A nanobody against a TfoX C-terminal domain from Gimesia

The surface that this nanobody covered on the TfoX C-terminal domain-containing protein from Gimesia was mostly helical. It comprised a patch of alanine, valine and leucine, bordered by glutamines, acidic residues and a short glycine-containing loop. Structure-based predictions, not measurements, supplied every contact and binding effect described here.

Target sequence: MAADALQDSIPIEKLRNLGPKSAHWLQQVGIRTCGDLKQTGAVAAYLLVKQQQTRCSLNLLYALQGALTGVHWNQLTEKTRQQLRAEARSE

Starting nanobody: QVQLQESGGGLVQAGGSLRLSCAASGSTVSTAVSTWYRQAPGKQREWVATMNLLGKLAYASSVEGRFTLSRDNAKNTVYLQMNSLKPEDTAVYYCNLFVKYKSYWGQGTQVTVSS

The two are predicted to dock like this:
């Protein structure tokens, strides 16, 4: 299956690492499908959610990156996590 | 520096319409995620509508079918067309632009919908 092309229409609640709560948060920032998430990027999506959801944590950032790359969030390397955190703090 | 100016609010009877504008300077709306929020007295700020980077629209269920978000790139302005207004739509409406990982807010415009 051509995962990237067909994956674009997949609802975000069907992606690895993402459940009903995170899907609800993402929908409120205009992210309803995998394609929306790909265009937005994990860091931007996390920052958009965080501006209105005080309970949003870095776990969402890691979950979003893992969802985009097809990897469970706990399998991200520490180097990748450090890079994501640094980008999220860039202003 | 980015500045946003909301306008178009006011007093309107139930069933009426208003068009809110969010004029931006210091950044272009075509490269931003544009969002409207609203806040009624004593309540938390509520998401209303978003235009994402692809131009796709999403609406809160309470306004879907009645509100329409649009953008005019030539005027660097985002609009919220509000039709079939109800008293529960009464709130201060805030425009937000998200650009290059930063969020910018307007000062808000009051919308009051009378019985």
């Amino acid at each position: 299956m051509a995962a990237d092309a067909l994956q674009d229409s997949i609802p975000i609640e069907k992606l690895r690492n993402l459940g009903p709560k995170s899907a609800h948060w993402l929908q409120q920032v205009g992210i309803r499908t995998c394609g929306d998430l790909k265009q937005t990027g994990a860091v931007a999506a996390y920052l958009l959610v965080k501006q209105q959801q005080t309970r949003c944590s870095l776990n969402l950032l890691y979950a979003l990156q893992g969802a985009l790359t097809g990897v469970h969030w706990n399998q991200l390397t520490e180097k990748t996590r450090q890079q994501l955190r640094a980008e999220a703090r860039s202003e | 520096q980015v500045q946003l100016q909301e306008s178009g609010g006011g007093l309107v009877q139930a069933g009426g319409s208003l068009r809110l504008s969010c004029a931006a300077s210091g950044s272009t709306v075509s490269t931003a995620v544009s969002t409207w929020y609203r806040q009624a007295p004593g309540k938390q700020r509520e998401w209303v509508a978003t235009m994402n980077l692809l131009g796709k629209l999403a609406y809160a269920s309470s306004v879907e079918g009645r509100f329409t978000l649009s953008r005019d790139n030539a005027k660097n302005t985002v609009y919220l067309q509000m039709n079939s207004l109800k008293p529960e739509d009464t709130a201060v409406y805030y425009c937000n632009l998200f650009v290059k990982y930063k969020s910018y807010w307007g000062q808000g415009t009051q919308v009051t919908v009378s019985s």

Numbering ran sequentially along each chain, without an antibody scheme. Each candidate carried swaps in the binder and was compared with the parent sequence, the best design up to that point.

The first candidate, p.Thr50Met/p.Asn52Lys, altered CDR2, where Thr50 packed on target Val29 and Gly30 and Asn52 hydrogen-bonded to the Gly30 backbone. Predicted affinity decreased sharply relative to the parent sequence. No reliable pose emerged. Longer side chains may have crowded the target loop, though neither swap could be blamed alone.

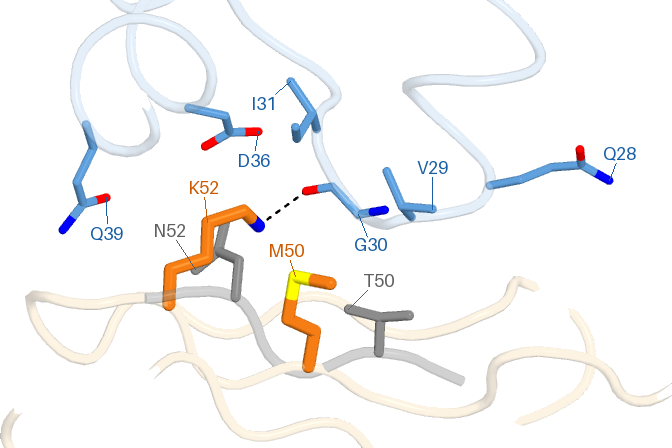
Swaps p.Thr50Met/p.Asn52Lys near target Val29, Gly30 and Asp36, with old side chains gray, new ones orange and target residues blue. Dashes in these pictures mark polar contacts in a single prediction; the discussion ignores those that don't recur across predictions.

In CDR2, p.Leu54Asn replaced a leucine resting on target Gln39. After the swap, the binder was predicted to bind about as well as the parent sequence, which was kept. Asn54 still packed on Gln39, although binder Lys56 lost its packing on target Asp36. Position 54 apparently tolerated a polar side chain.

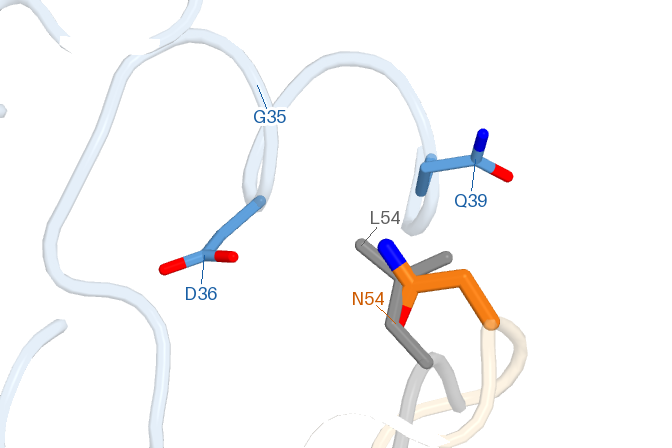
Swap p.Leu54Asn beside target Asp36 and Gln39.

Next came p.Lys56Tyr/p.Tyr101Asn. Lys56 in CDR2 packed on target Asp36 and formed a salt bridge with it; Tyr101 in CDR3 lay on target Val43, Ala44, Leu47 and Glu87, hydrogen-bonding to the last. This candidate's affinity was estimated to be close to that of the parent sequence, which stayed. Tyr56 packed on Asp36, Asn101 kept only Leu47, and binder Asn52 gained packing on target Gly30. The contacts did not explain why so much loss cost so little.

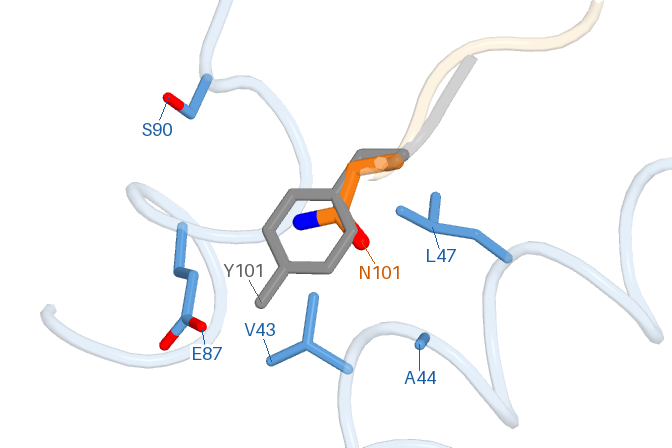
Swap p.Tyr101Asn near target Val43, Ala44, Leu47 and Glu87.

Candidate p.Thr50Asn changed only the threonine lying against target Val29 and Gly30. Modelled affinity fell below that of the parent sequence. The binder could not be placed with confidence, suggesting that threonine's compact, branched shape suited this spot better than an amide.

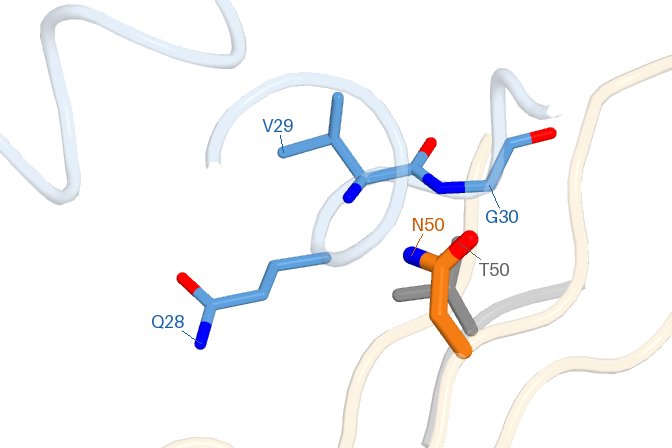
Swap p.Thr50Asn by target Gln28, Val29 and Gly30.

With p.Asn52Gln/p.Ala58Pro, the swaps fell on the asparagine bonded to the target's Gly30 backbone and a CDR2 alanine grazing target Gln27, Gly30 and Arg32. The prediction was a large loss in affinity. The pose was uncertain. Glutamine's extra length could have misplaced the amide, or proline could have strained the binder's backbone.

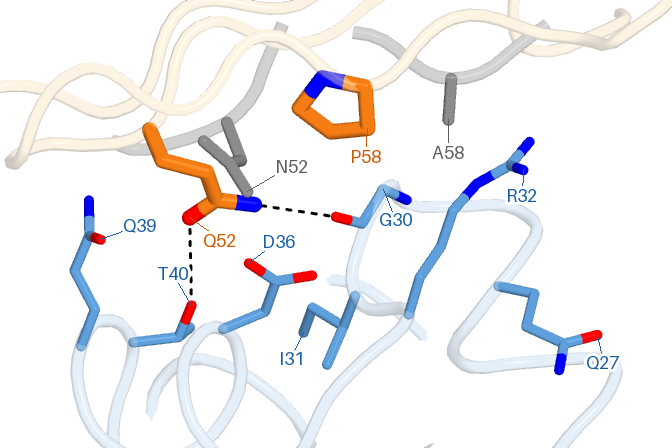
Swaps p.Asn52Gln/p.Ala58Pro near target Gln27, Gly30, Arg32 and Asp36.

Candidate p.Ser34Thr/p.Phe98Leu replaced a CDR1 serine with no steady target contact and a CDR3 phenylalanine packed on target Ala44, Leu47 and Leu48. Its affinity was estimated to be far lower than that of the parent sequence. No dependable pose was found, leaving each swap's share unclear.

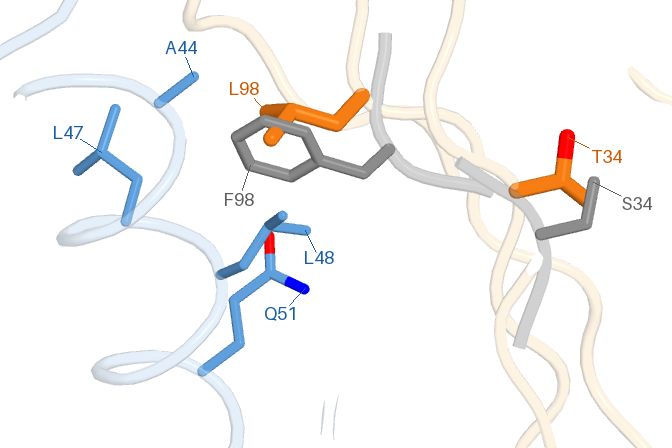
Swaps p.Ser34Thr/p.Phe98Leu, with target Ala44, Leu47, Leu48 and Gln51.

Then p.Phe98Leu alone removed the ring from those same three target residues. Predicted affinity decreased, though less severely than with the pair. Again there was no convincing pose. In this parent sequence, leucine may have covered the hydrophobic patch too thinly.

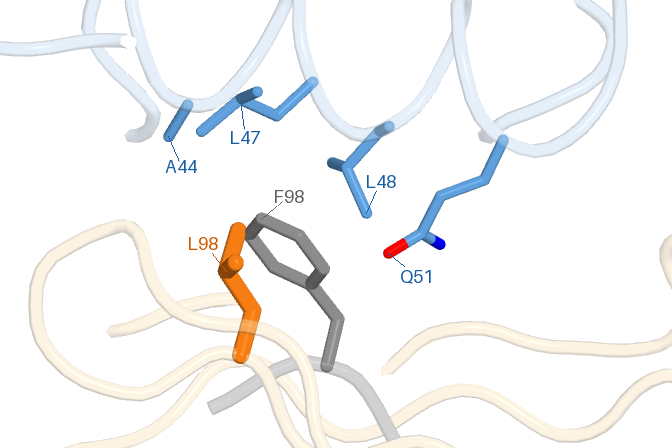
Swap p.Phe98Leu facing target Ala44, Leu47 and Leu48.

Candidate p.Lys56Leu exchanged the lysine paired with target Asp36. The binder was expected to lose much of its affinity. Its placement was unresolved. Since the Tyr56 candidate had managed without a salt bridge, a plausible reading was that the carboxylate wanted a neighbor with some polar group, which leucine lacked.

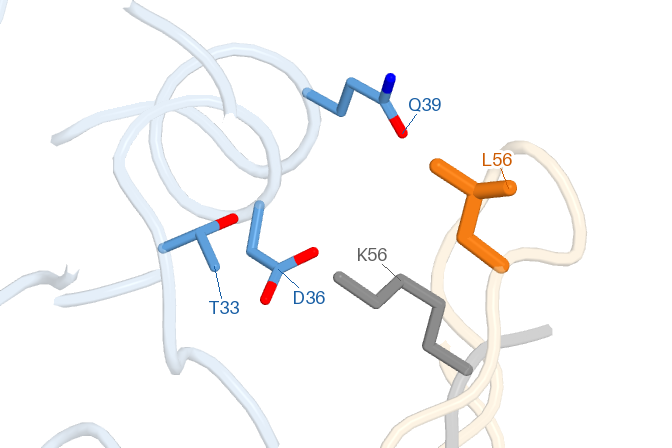
Swap p.Lys56Leu near target Thr33, Asp36 and Gln39.

In p.Val33Ile/p.Lys102Arg, the outgoing CDR1 valine packed on target Leu48 and the CDR3 lysine on target Glu91. Affinity was estimated to be higher, and this became the parent sequence. Ile33 only brushed target Thr40 and Leu48, and Arg102 scarcely reached Glu91. In the binder framework, Arg45 replaced Tyr37 in hydrogen-bonding to target Gln52, while Trp47 traded its bond to the target's Gln28 backbone for packing on Val29 and Gly30. Binder Thr50 loosened from Val29. The gain may have come from this resettling, with neither swap isolated.

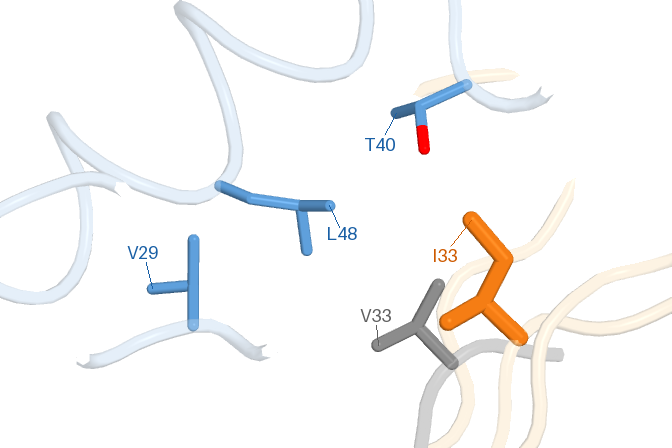
Swap p.Val33Ile near target Val29, Thr40 and Leu48.

Candidate p.Thr50His replaced a threonine that now only skimmed target Val29 and Gly30. Computed affinity dropped far below that of the parent sequence. No trustworthy pose remained. As with methionine and asparagine, the position seemed to have little room for anything larger than threonine.

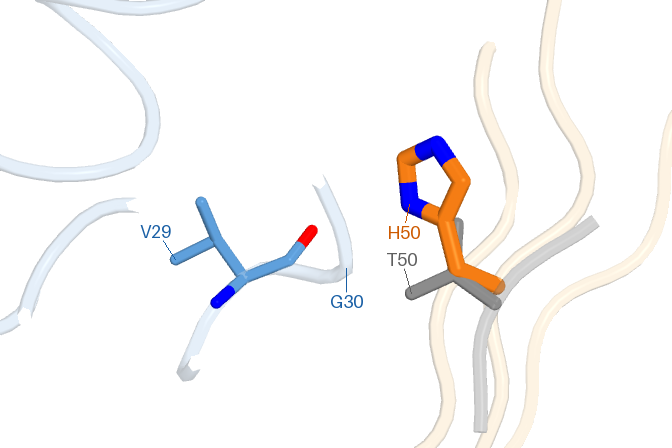
Swap p.Thr50His against target Val29 and Gly30.

The pair p.Ile33Val/p.Tyr59Trp reverted the isoleucine grazing target Thr40 and Leu48 and replaced a CDR2 tyrosine whose backbone bonded to target Arg32. A loss in affinity was predicted. Val33 lightly touched target Val29 and Leu48, and Trp59 made no steady contact. Binder Tyr37 took target Gln52 back from Arg45, and Thr50 regained packing as Trp47 left Val29. Partly undoing the resettling, or losing the Arg32 bond, could have been responsible.

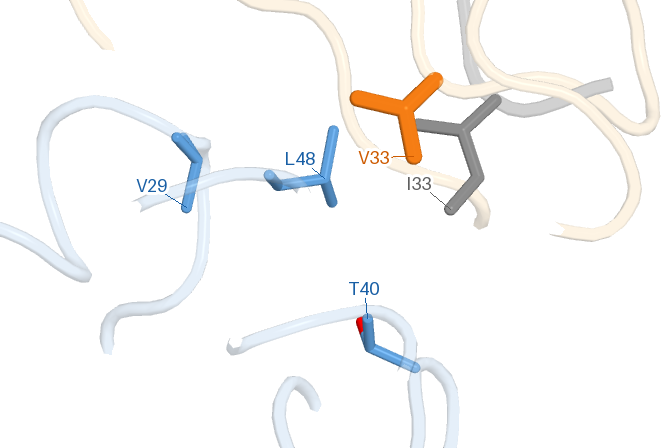
Swap p.Ile33Val near target Val29, Thr40 and Leu48.

Candidate p.Phe98Leu revisited the phenylalanine on target Ala44, Leu47 and Leu48, now alongside binder Ile33 and Arg102. Its affinity was estimated to exceed that of the parent sequence, and it was carried forward. Leu98 kept Ala44 and Leu48, and Ile33 packed on Leu48. Binder Asn52 and Asn96 gained hydrogen bonds to target Gln39 and Gln51 respectively, while Tyr101 lost its bond to target Glu87. Perhaps the larger Ile33 complemented the smaller Leu98; the same swap had fared oppositely in the starting background.

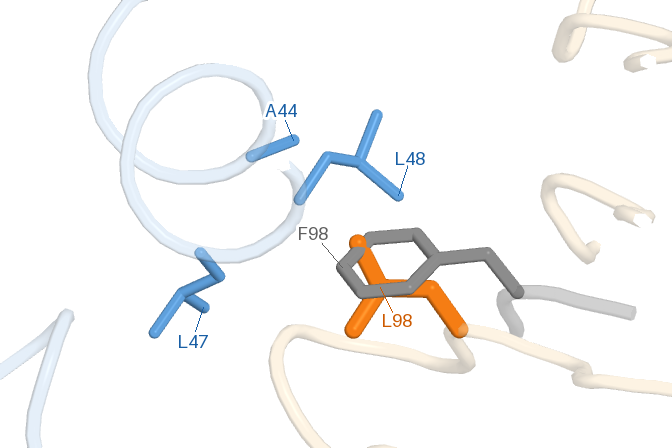
Swap p.Phe98Leu over target Ala44, Leu47 and Leu48.

Candidate p.Ala58Asn replaced an alanine by then packed on target Gly30. Predicted affinity increased, making this the parent sequence. Asn58 hydrogen-bonded to both the Gly30 backbone and target Asp36. Bridging loop and helix with one amide probably outweighed the loss of binder Tyr37's bond to target Gln51.

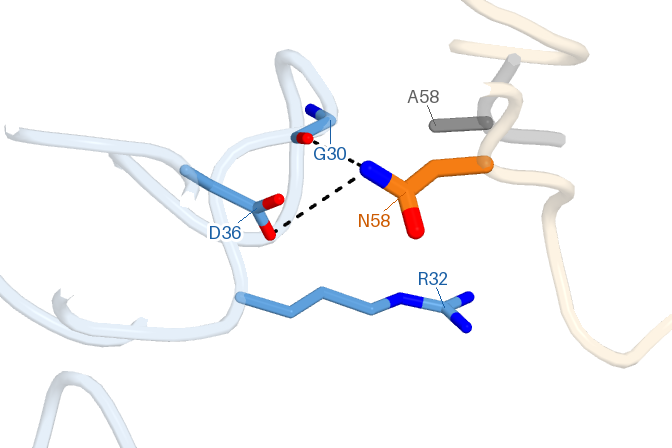
Swap p.Ala58Asn among target Gly30, Arg32 and Asp36.

In p.Asn58Ser/p.Ser103Thr, the swaps took that bridging asparagine and a CDR3 serine hydrogen-bonded to target Gln51. The binder was predicted to suffer a large loss in affinity. Ser58 merely grazed target Gly30, Thr103 kept the Gln51 bond and added packing, and binder Ile33 slipped off target Leu48. Serine's short reach was the likelier cause, although it was not tested alone.

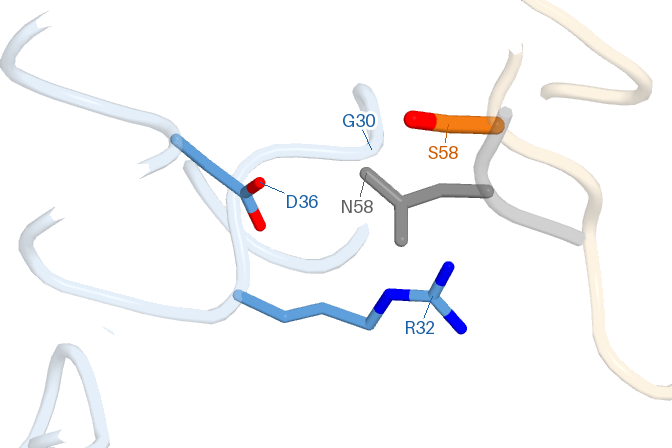
Swap p.Asn58Ser near target Gly30, Arg32 and Asp36.

Candidate p.Tyr59Ile/p.Leu98Ile changed the tyrosine bonded through its backbone to target Arg32 and the leucine on target Ala44 and Leu48. Affinity was estimated to be lower than that of the parent sequence. Ile59 preserved the backbone bond, but Ile98 held only Leu48. Binder Ile33 lost its packing on Leu48, and Asn58 its bond to target Asp36. Branching near the backbone at either position may have disturbed these neighbors.

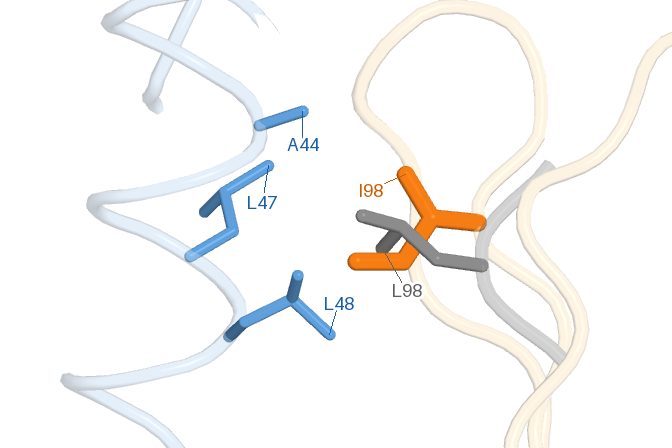
Swap p.Leu98Ile facing target Ala44, Leu47 and Leu48.

The pair p.Ser34Ile/p.Leu54Tyr replaced the serine that lacked steady target contact and the leucine on target Gln39. Modelled affinity rose, and both swaps entered the parent sequence. Ile34 also made no steady contact, Tyr54 packed on Gln39, and binder Thr50 gained a hydrogen bond to the target's Val29 backbone. The ring may have offered Gln39 a broader face, or Ile34 may have steadied the binder internally.

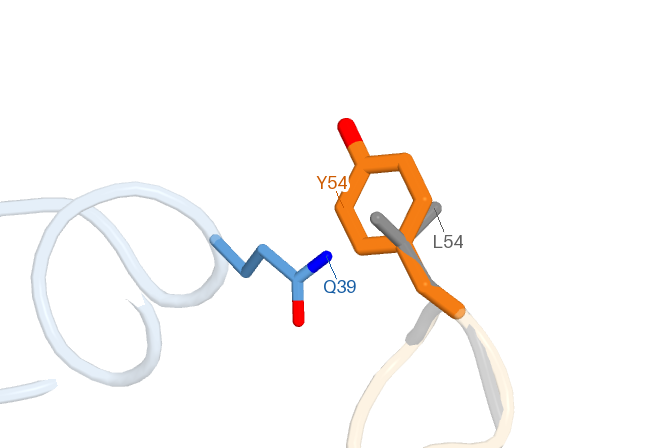
Swap p.Leu54Tyr beside target Gln39.

Candidate p.Thr28Val altered a CDR1 threonine with no lasting target contact. The prediction was near parity in affinity, so the parent sequence stood. Val28 likewise stayed off the target, which probably explained the indifference, although binder Arg102 lost a bond to the target's Glu91 backbone.

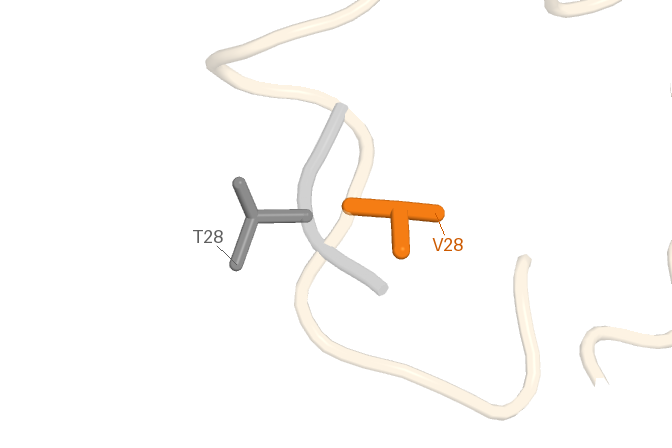
Swap p.Thr28Val, with no target residue close enough to be drawn.

The best design overall carried p.Val33Ile/p.Ser34Ile/p.Leu54Tyr/p.Ala58Asn/p.Phe98Leu/p.Lys102Arg. It had a confidently modelled interface and was predicted to bind far better than the start.

Final nanobody: QVQLQESGGGLVQAGGSLRLSCAASGSTVSTAIITWYRQAPGKQREWVATMNLYGKLNYASSVEGRFTLSRDNAKNTVYLQMNSLKPEDTAVYYCNLLVKYRSYWGQGTQVTVSS

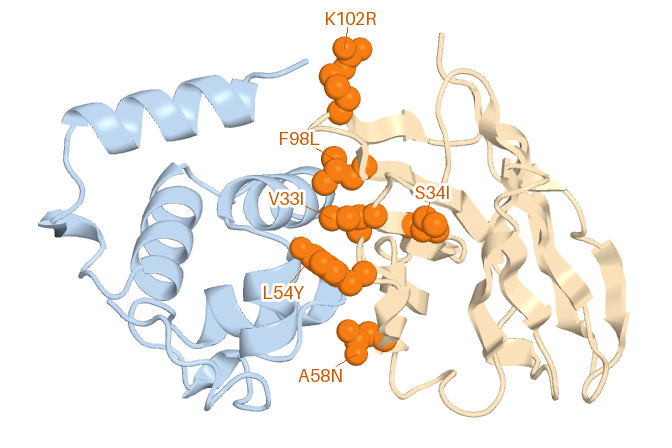
The whole final complex, with the target pale blue, the binder pale orange and side chains that differ from the start as orange spheres.

The predictions favored hydrophobic cover for target Val43, Ala44, Leu47 and Leu48, shared among binder Ile33, Leu98 and Tyr101, with leucine preferred at 98 only once Ile33 and Arg102 were present. Around the target's Val29 to Arg32 loop and Asp36, they favored compact Thr50, bridging Asn58 and charged Lys56, supported by Trp47 packing and the Tyr59 backbone. Target Gln39 was met by binder Asn52 and Tyr54, Gln51 by Asn96, Ser103 and Trp105, Gln52 by Tyr37 and Arg45, and Glu91 by Arg102.

The predictions argued against larger residues at binder position 50 and leucine at 56. Less certainly, because they came in pairs, they disfavored longer side chains at 52, proline or serine at 58, tryptophan or isoleucine at 59, and isoleucine at 98.